The target is a JAB domain-containing protein, possibly a single domain of it.

Target sequence: MWKQEAEKHFQGCKPAEGCGLLAEKDGKEFFWPCKNLASHLDVEITFAIDPLDYAACEDSGAEVLAVIHSHVEGGAEPSEADKKNCRIFMLDWYIYSIQDDNWHYMETELC

Starting nanobody, numbered sequentially along the chain: EVQLVESGGGLVQAGGSLRLSCVASGIDIDNSYMAWYRQPPGNERDWVATILGDSTLYADSVKGRFTVSRDNAKNTLYLQMNSLEPEDTATYYCWDLRGNIWGQGTLVTVSS

The two are predicted to dock like this:
Amino acid sequence: MWKQEAEKHFQGCKPAEGCGLLAEKDGKEFFWPCKNLASHLDVEITFAIDPLDYAACEDSGAEVLAVIHSHVEGGAEPSEADKKNCRIFMLDWYIYSIQDDNWHYMETELC
Amino acid sequence: EVQLVESGGGLVQAGGSLRLSCVASGIDIDNSYMAWYRQPPGNERDWVATILGDSTLYADSVKGRFTVSRDNAKNTLYLQMNSLEPEDTATYYCWDLRGNIWGQGTLVTVSS
Repeated sequence: MWKQEAEKHFQGCKPAEGCGLLAEKDGKEFFWPCKNLASHLDVEITFAIDPLDYAACEDSGAEVLAVIHSHVEGGAEPSEADKKNCRIFMLDWYIYSIQDDNWHYMETELC
Repeated sequence: EVQLVESGGGLVQAGGSLRLSCVASGIDIDNSYMAWYRQPPGNERDWVATILGDSTLYADSVKGRFTVSRDNAKNTLYLQMNSLEPEDTATYYCWDLRGNIWGQGTLVTVSS
């Protein structure tokens, strides 16, 4: 399932936050891994999806359903920055806490 | 229809400055996710800078020399490039999340 693939990708991104997209094509949902342009040393932006990966997902003919990213430390609850980004992307949002091994989901309308 | 049009490129001596513009139409760029990329001759596109809402992020190679900014009244994204080096020679493209589109690019050539 897409959550298992996302968790695998996030483990490989440590110590930085991992990111990707939930995408759908031909009635099937899947995880699209993306590069995070921010490093774990960036304190003001811990997460920024590489536009090249975002564009490639749509260019493949998939529909982007949600943004997905990880928290390495701390829980899956969205930070204020996460809520602000959710409003900018205008997409549903999933957060995985590597520390707590759990997920948080936000609808774009509730950001 | 969303469009991005880059301009302001040209030939400049090393150590010089240029300001690139990316004019958007069909979308409002206020509080947006936009980025500058560059493609050196014969190479892949490389990330230069990102503006995400009010926050900015830069590639290490341009930190301290380049500044991205937004003028909402003109619906325009800028890239101020200072202390230019020959390695900055490339076609510069802007990208916008909402339209998921690239501009056509503007060529910057830095001579030594």

All structures and binding effects here are computed, not measured, and may be mistaken.

What happens when the binder's CDR3 takes R to Y at position 98 and N to S at position 100? R98 has no steady partner, while N100 lies against the target's Y54, A55 and E58 and hydrogen-bonds to E58.

The pair ranks higher than the start and is carried forward. Y98 hydrogen-bonds to the backbone of target I88 and rests on M90, S100 keeps only the E58 bond, and binder Y33 gains contact with target I49 and P51. Tyrosine plausibly helps by offering both a ring and a hydroxyl, but the credit belongs to the substitutions together.

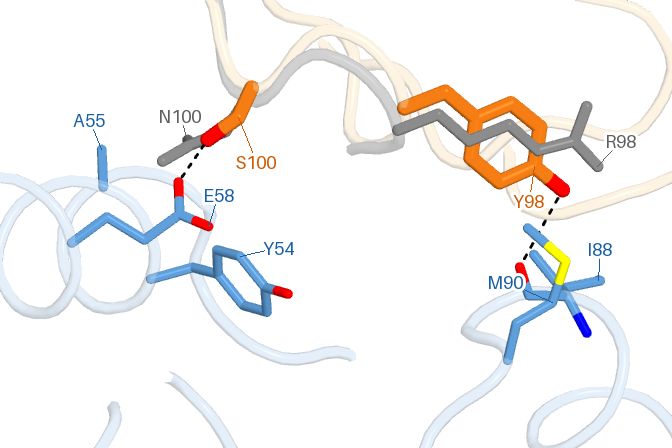
R to Y at position 98 and N to S at position 100 near target Y54, E58, I88 and M90, with old side chains gray, new ones orange and target residues blue. Throughout, dashed lines are the polar contacts of just the one model drawn; the text goes by what most predictions agree on, which may be fewer bonds.

What does S to F at position 32 do in CDR1, where the serine only grazes target I88?

The design ranks far lower than the best so far. F32 also just grazes I88, while binder L57 loses target A38 and D42, gaining V43, and binder W95 loses target Y54. The ring may disturb the fit without finding a surface to cover.

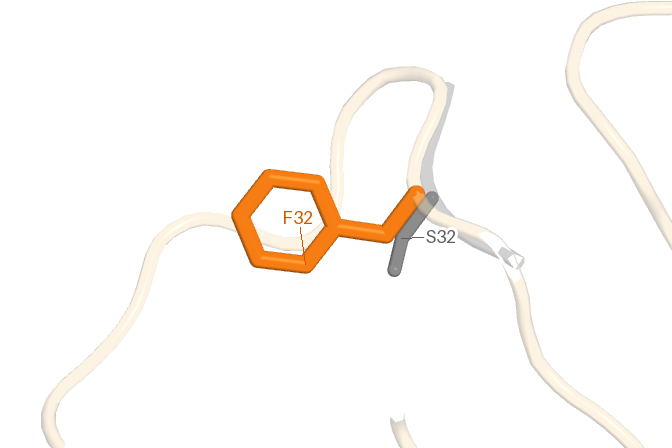
S to F at position 32, with no target residue close enough to draw.

How does L to T at position 97 fare, given that this CDR3 leucine sits against target Y54 and F89?

It ranks far lower. T97 hardly reaches either ring, probably because threonine is too short and polar to fill the space beside these aromatic side chains.

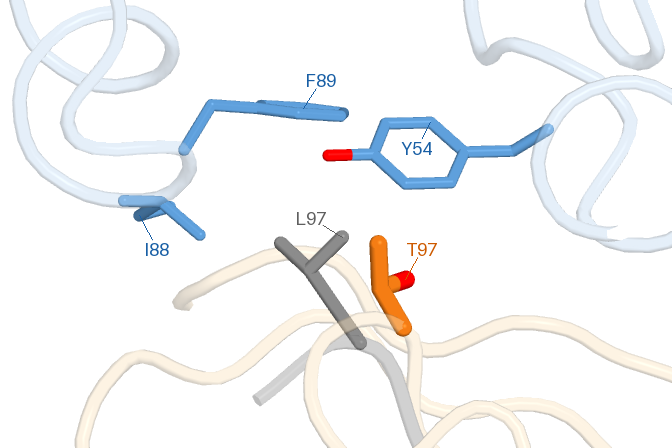
L to T at position 97, with target Y54, I88 and F89.

What follows from Y to R at position 33? This CDR1 tyrosine hydrogen-bonds to the backbone of target I49 and nestles against I49, P51 and F89.

The result ranks far lower, and the complex is too uncertain for contacts to be read. A likely explanation is that a flexible, charged side chain suits this nonpolar patch poorly.

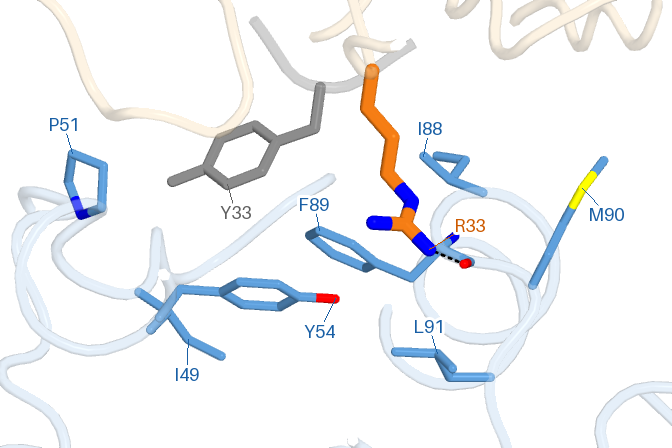
Y to R at position 33, with target residues including I49, P51 and F89.

What is the effect of W to Q at position 95, a CDR3 site that covers target P51 and Y54?

This round ranks far lower. Q95 makes no lasting contact, and binder Y98 leaves target I88 and M90 for Y54. The broad tryptophan ring seems to support the arrangement around it in a way a small polar amide cannot.

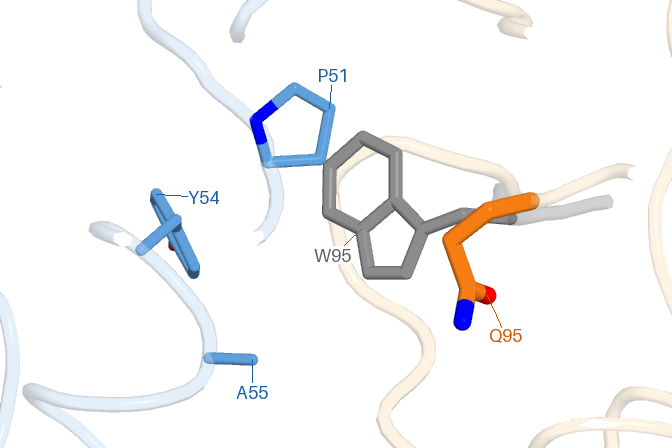
W to Q at position 95, with target P51, Y54 and A55.

What about L to D at position 57 together with S to G at position 100? L57, in CDR2, lies on target L37, A38 and D42, and S100 hydrogen-bonds to target E58.

Together they rank far lower. D57 only brushes L37 and A38, and G100 has no stable contact. Aspartate brings negative charge to a largely nonpolar patch near D42, and glycine has no hydroxyl for E58, so either could be responsible.

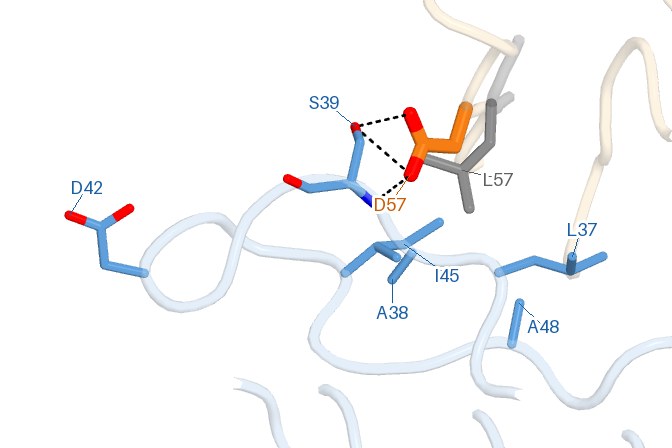
L to D at position 57, with target residues including L37, A38 and D42.

How does the design respond to W to M at position 95, again replacing the ring that meets target P51 and Y54?

It ranks lower, though less severely than with glutamine. M95 keeps target P51 and trades Y54 for L52, while binder Y98 loses target M90 and gains a hydrogen bond to the backbone of F89. Methionine apparently preserves some nonpolar contact but lacks the breadth of tryptophan.

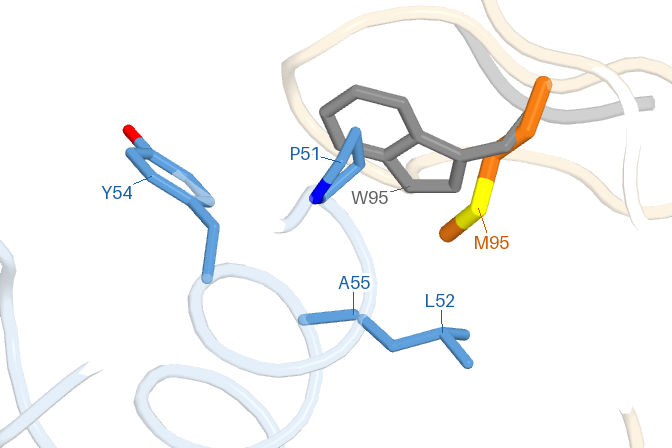
W to M at position 95, with target P51, L52, Y54 and A55.

Where does L to P at position 57 lead, in place of the leucine touching target L37, A38 and D42?

The design ranks far lower, with no reliable placement on the target. Proline has less reach and restricts the backbone, which may distort this stretch of CDR2.

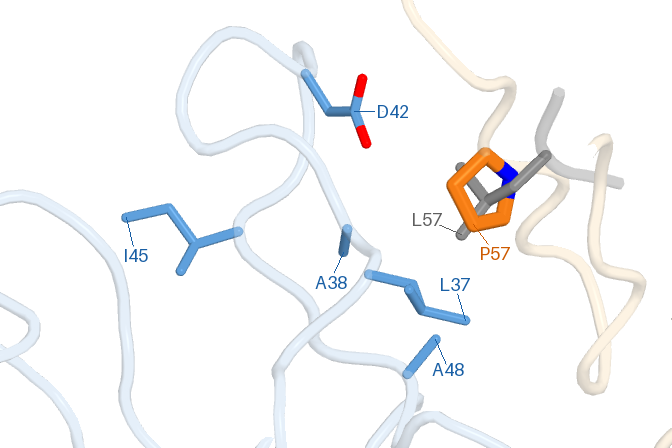
L to P at position 57, with target residues including L37, A38 and D42.

What comes of S to R at position 32 with D to A at position 54? Both binder residues are peripheral, S32 skimming target I88 and D54, in CDR2, skimming target K84.

The combination ranks far lower. Neither new residue holds a contact, and binder W95 loses target Y54. Removing an acid and adding a base near K84 could be unfavorable, but the contacts do little to explain so large a drop.

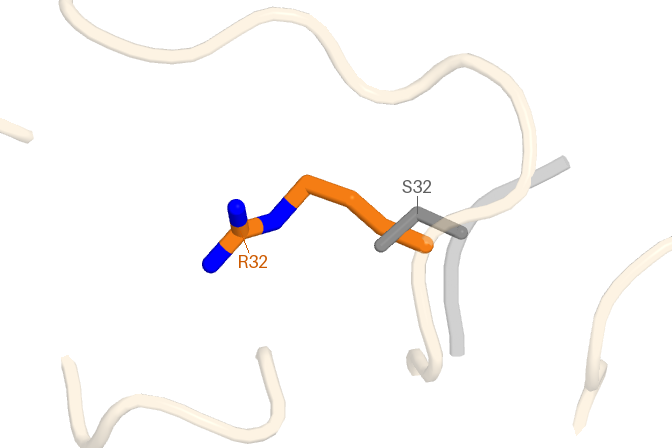
S to R at position 32, with no target residue near enough to be shown.

What does L to V at position 57 do to the contact with target L37, A38 and D42?

Valine ranks far lower. V57 touches target L41 instead, and binder Y33 loses its nonpolar contact with target I49 and P51. Being hydrophobic appears insufficient here, and the shorter side chain may shift how the binder sits.

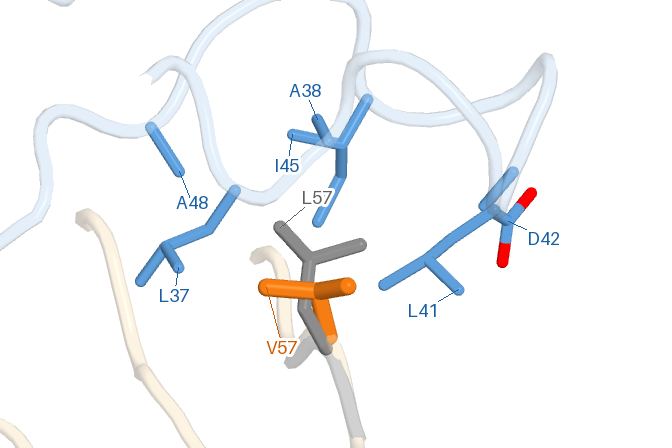
L to V at position 57, with target residues including L37, A38, L41 and D42.

What happens with L to Y at position 97 and Y to R at position 98? L97 contacts target Y54 and F89, while Y98 bonds to the backbone of target I88 and leans on M90.

This pairing ranks far lower. Y97 takes over the I88 bond and keeps F89 but loses Y54, R98 finds no partner, and binder Y33 slips from its packing against target I49 and P51. One tyrosine seemingly cannot do the work of both old residues.

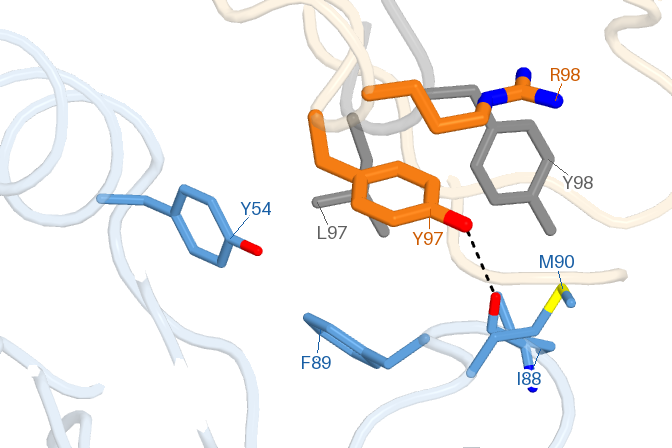
L to Y at position 97 and Y to R at position 98, with target Y54, I88, F89 and M90.

How do L to F at position 97 and S to D at position 100 fare? The leucine meets target Y54 and F89, and the serine bonds to target E58.

They rank far lower, and the model settles on no trustworthy complex. Phenylalanine may crowd the target's rings and aspartate may repel E58, but this round cannot separate the two.

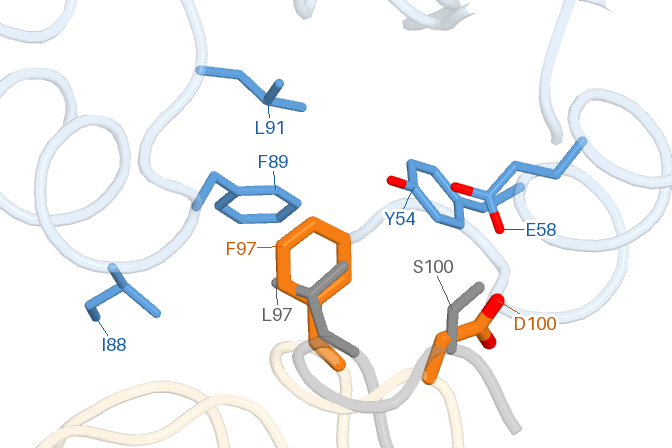
L to F at position 97 and S to D at position 100, with target residues including Y54, E58 and F89.

What about L to H at position 97 with S to N at position 100, replacing the same contacts with target Y54, F89 and E58?

Here the design ranks far lower. H97 touches both rings and hydrogen-bonds to Y54, and N100 bonds to E58 while meeting Y54 and A55. However, binder Y98 loses its bond to target I88, and binder Y33 no longer packs against target I49 and P51. The local gains may come at the expense of the wider fit.

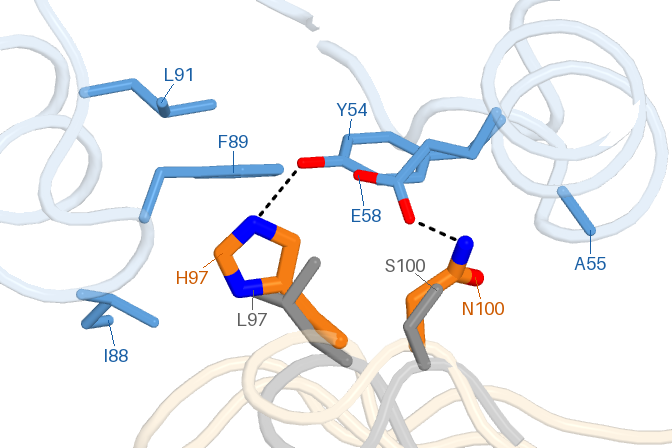
L to H at position 97 and S to N at position 100, with target residues including Y54, A55, E58 and F89.

What is the effect of L to I at position 57, exchanging the residue on target L37, A38 and D42 for its isomer?

It ranks far lower. I57 keeps L37 and A38 and reaches target V43 and I45, but binder Y33 loses its packing with target I49 and P51, as it does with valine. Both residues branch next to the backbone, which suggests that shape matters here.

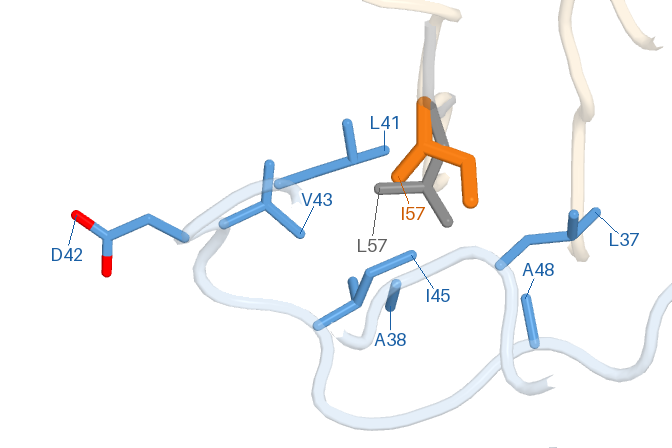
L to I at position 57, with target residues including L37, A38, V43 and I45.

What follows from Y to M at position 33 and S to Y at position 55? Y33 bonds to the backbone of target I49 and contacts I49, P51 and F89, while S55, in CDR2, touches target I45.

The pair ranks lower. M33 retains P51 and F89 but loses I49, bond included, and Y55 lies against target E44 and I45. Losing the tyrosine hydroxyl is a plausible cost, though neither substitution is tested alone.

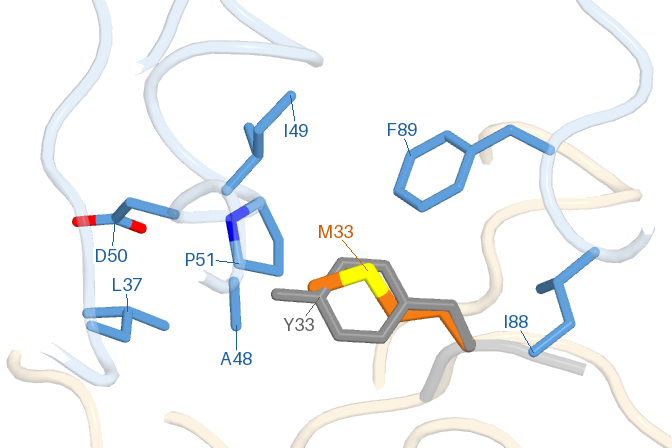
Y to M at position 33, with target residues including I49, P51 and F89.

What does L to E at position 52 do in the binder's CDR2, where the leucine rests on target I88?

It ranks higher and is carried into the best design so far. E52 still rests on I88. In the binder's framework, Y37 gains a hydrogen bond to the backbone of target L52 and W47 reaches target L41, while binder S55 loses target I45 and binder L57 loses target D42. Glutamate may keep contact through its nonpolar stem while its charge faces water, but it forms no salt bridge, and the gain could come from the small rearrangement.

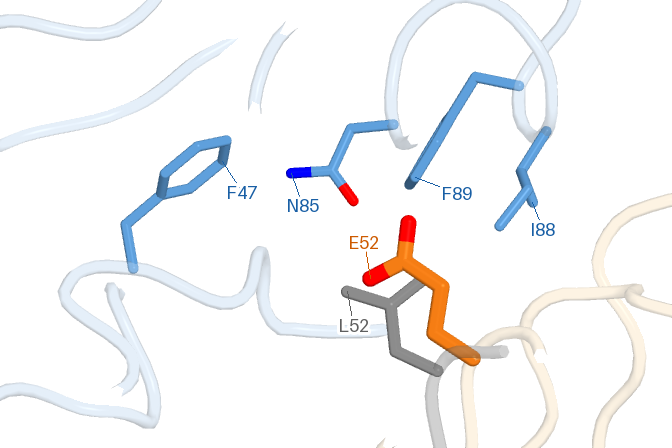
L to E at position 52, with target F47, N85, I88 and F89.

How does L to F at position 57 fare, now that the leucine lies among target L37, A38, L41, V43 and I45?

Phenylalanine ranks far lower. F57 touches only target A38 and A48, and the framework contacts gained in the previous round disappear. The rigid ring probably cannot follow the surface that leucine fits.

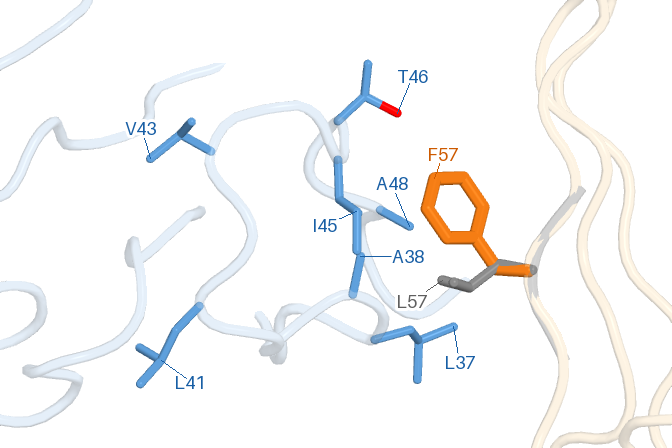
L to F at position 57, with target residues including L37, A38, L41, V43, I45 and A48.

The best design overall carries L to E at position 52, R to Y at position 98 and N to S at position 100. It ranks far higher than the start, and its interface is predicted with confidence.

Final sequence: EVQLVESGGGLVQAGGSLRLSCVASGIDIDNSYMAWYRQPPGNERDWVATIEGDSTLYADSVKGRFTVSRDNAKNTLYLQMNSLEPEDTATYYCWDLYGSIWGQGTLVTVSS

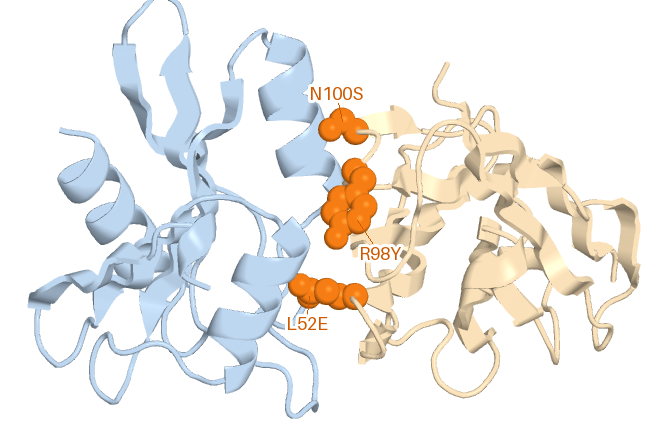
The whole final complex, with the target pale blue, the binder pale orange and side chains that differ from the start as orange spheres.

The predictions favor closely fitted nonpolar side chains backed by hydrogen bonds, several to the target's backbone. Binder Y33 supplies a ring for target P51 and F89 and a bond to I49. Binder W95 gives a broad surface for target P51 and Y54, and binder L97 fits against target Y54 and F89. At position 57, leucine suits the target patch from L37 to I45 better than every replacement tried, even isoleucine.

Around this core, the predictions favor tyrosine at 98 for target I88 and M90, paired with serine at 100 for target E58, and glutamate at 52 beside target I88. Framework residues Y37, W47 and W102, never varied, add aromatic contact with target P51, L52, L37 and L41, and binder Y37 also bonds to target D50.

The predictions disfavor charged or small polar residues in the nonpolar core, changes of shape at 57 and bulky residues at 32. They also warn against judging a substitution by its own new contacts, since it can cost others across the interface.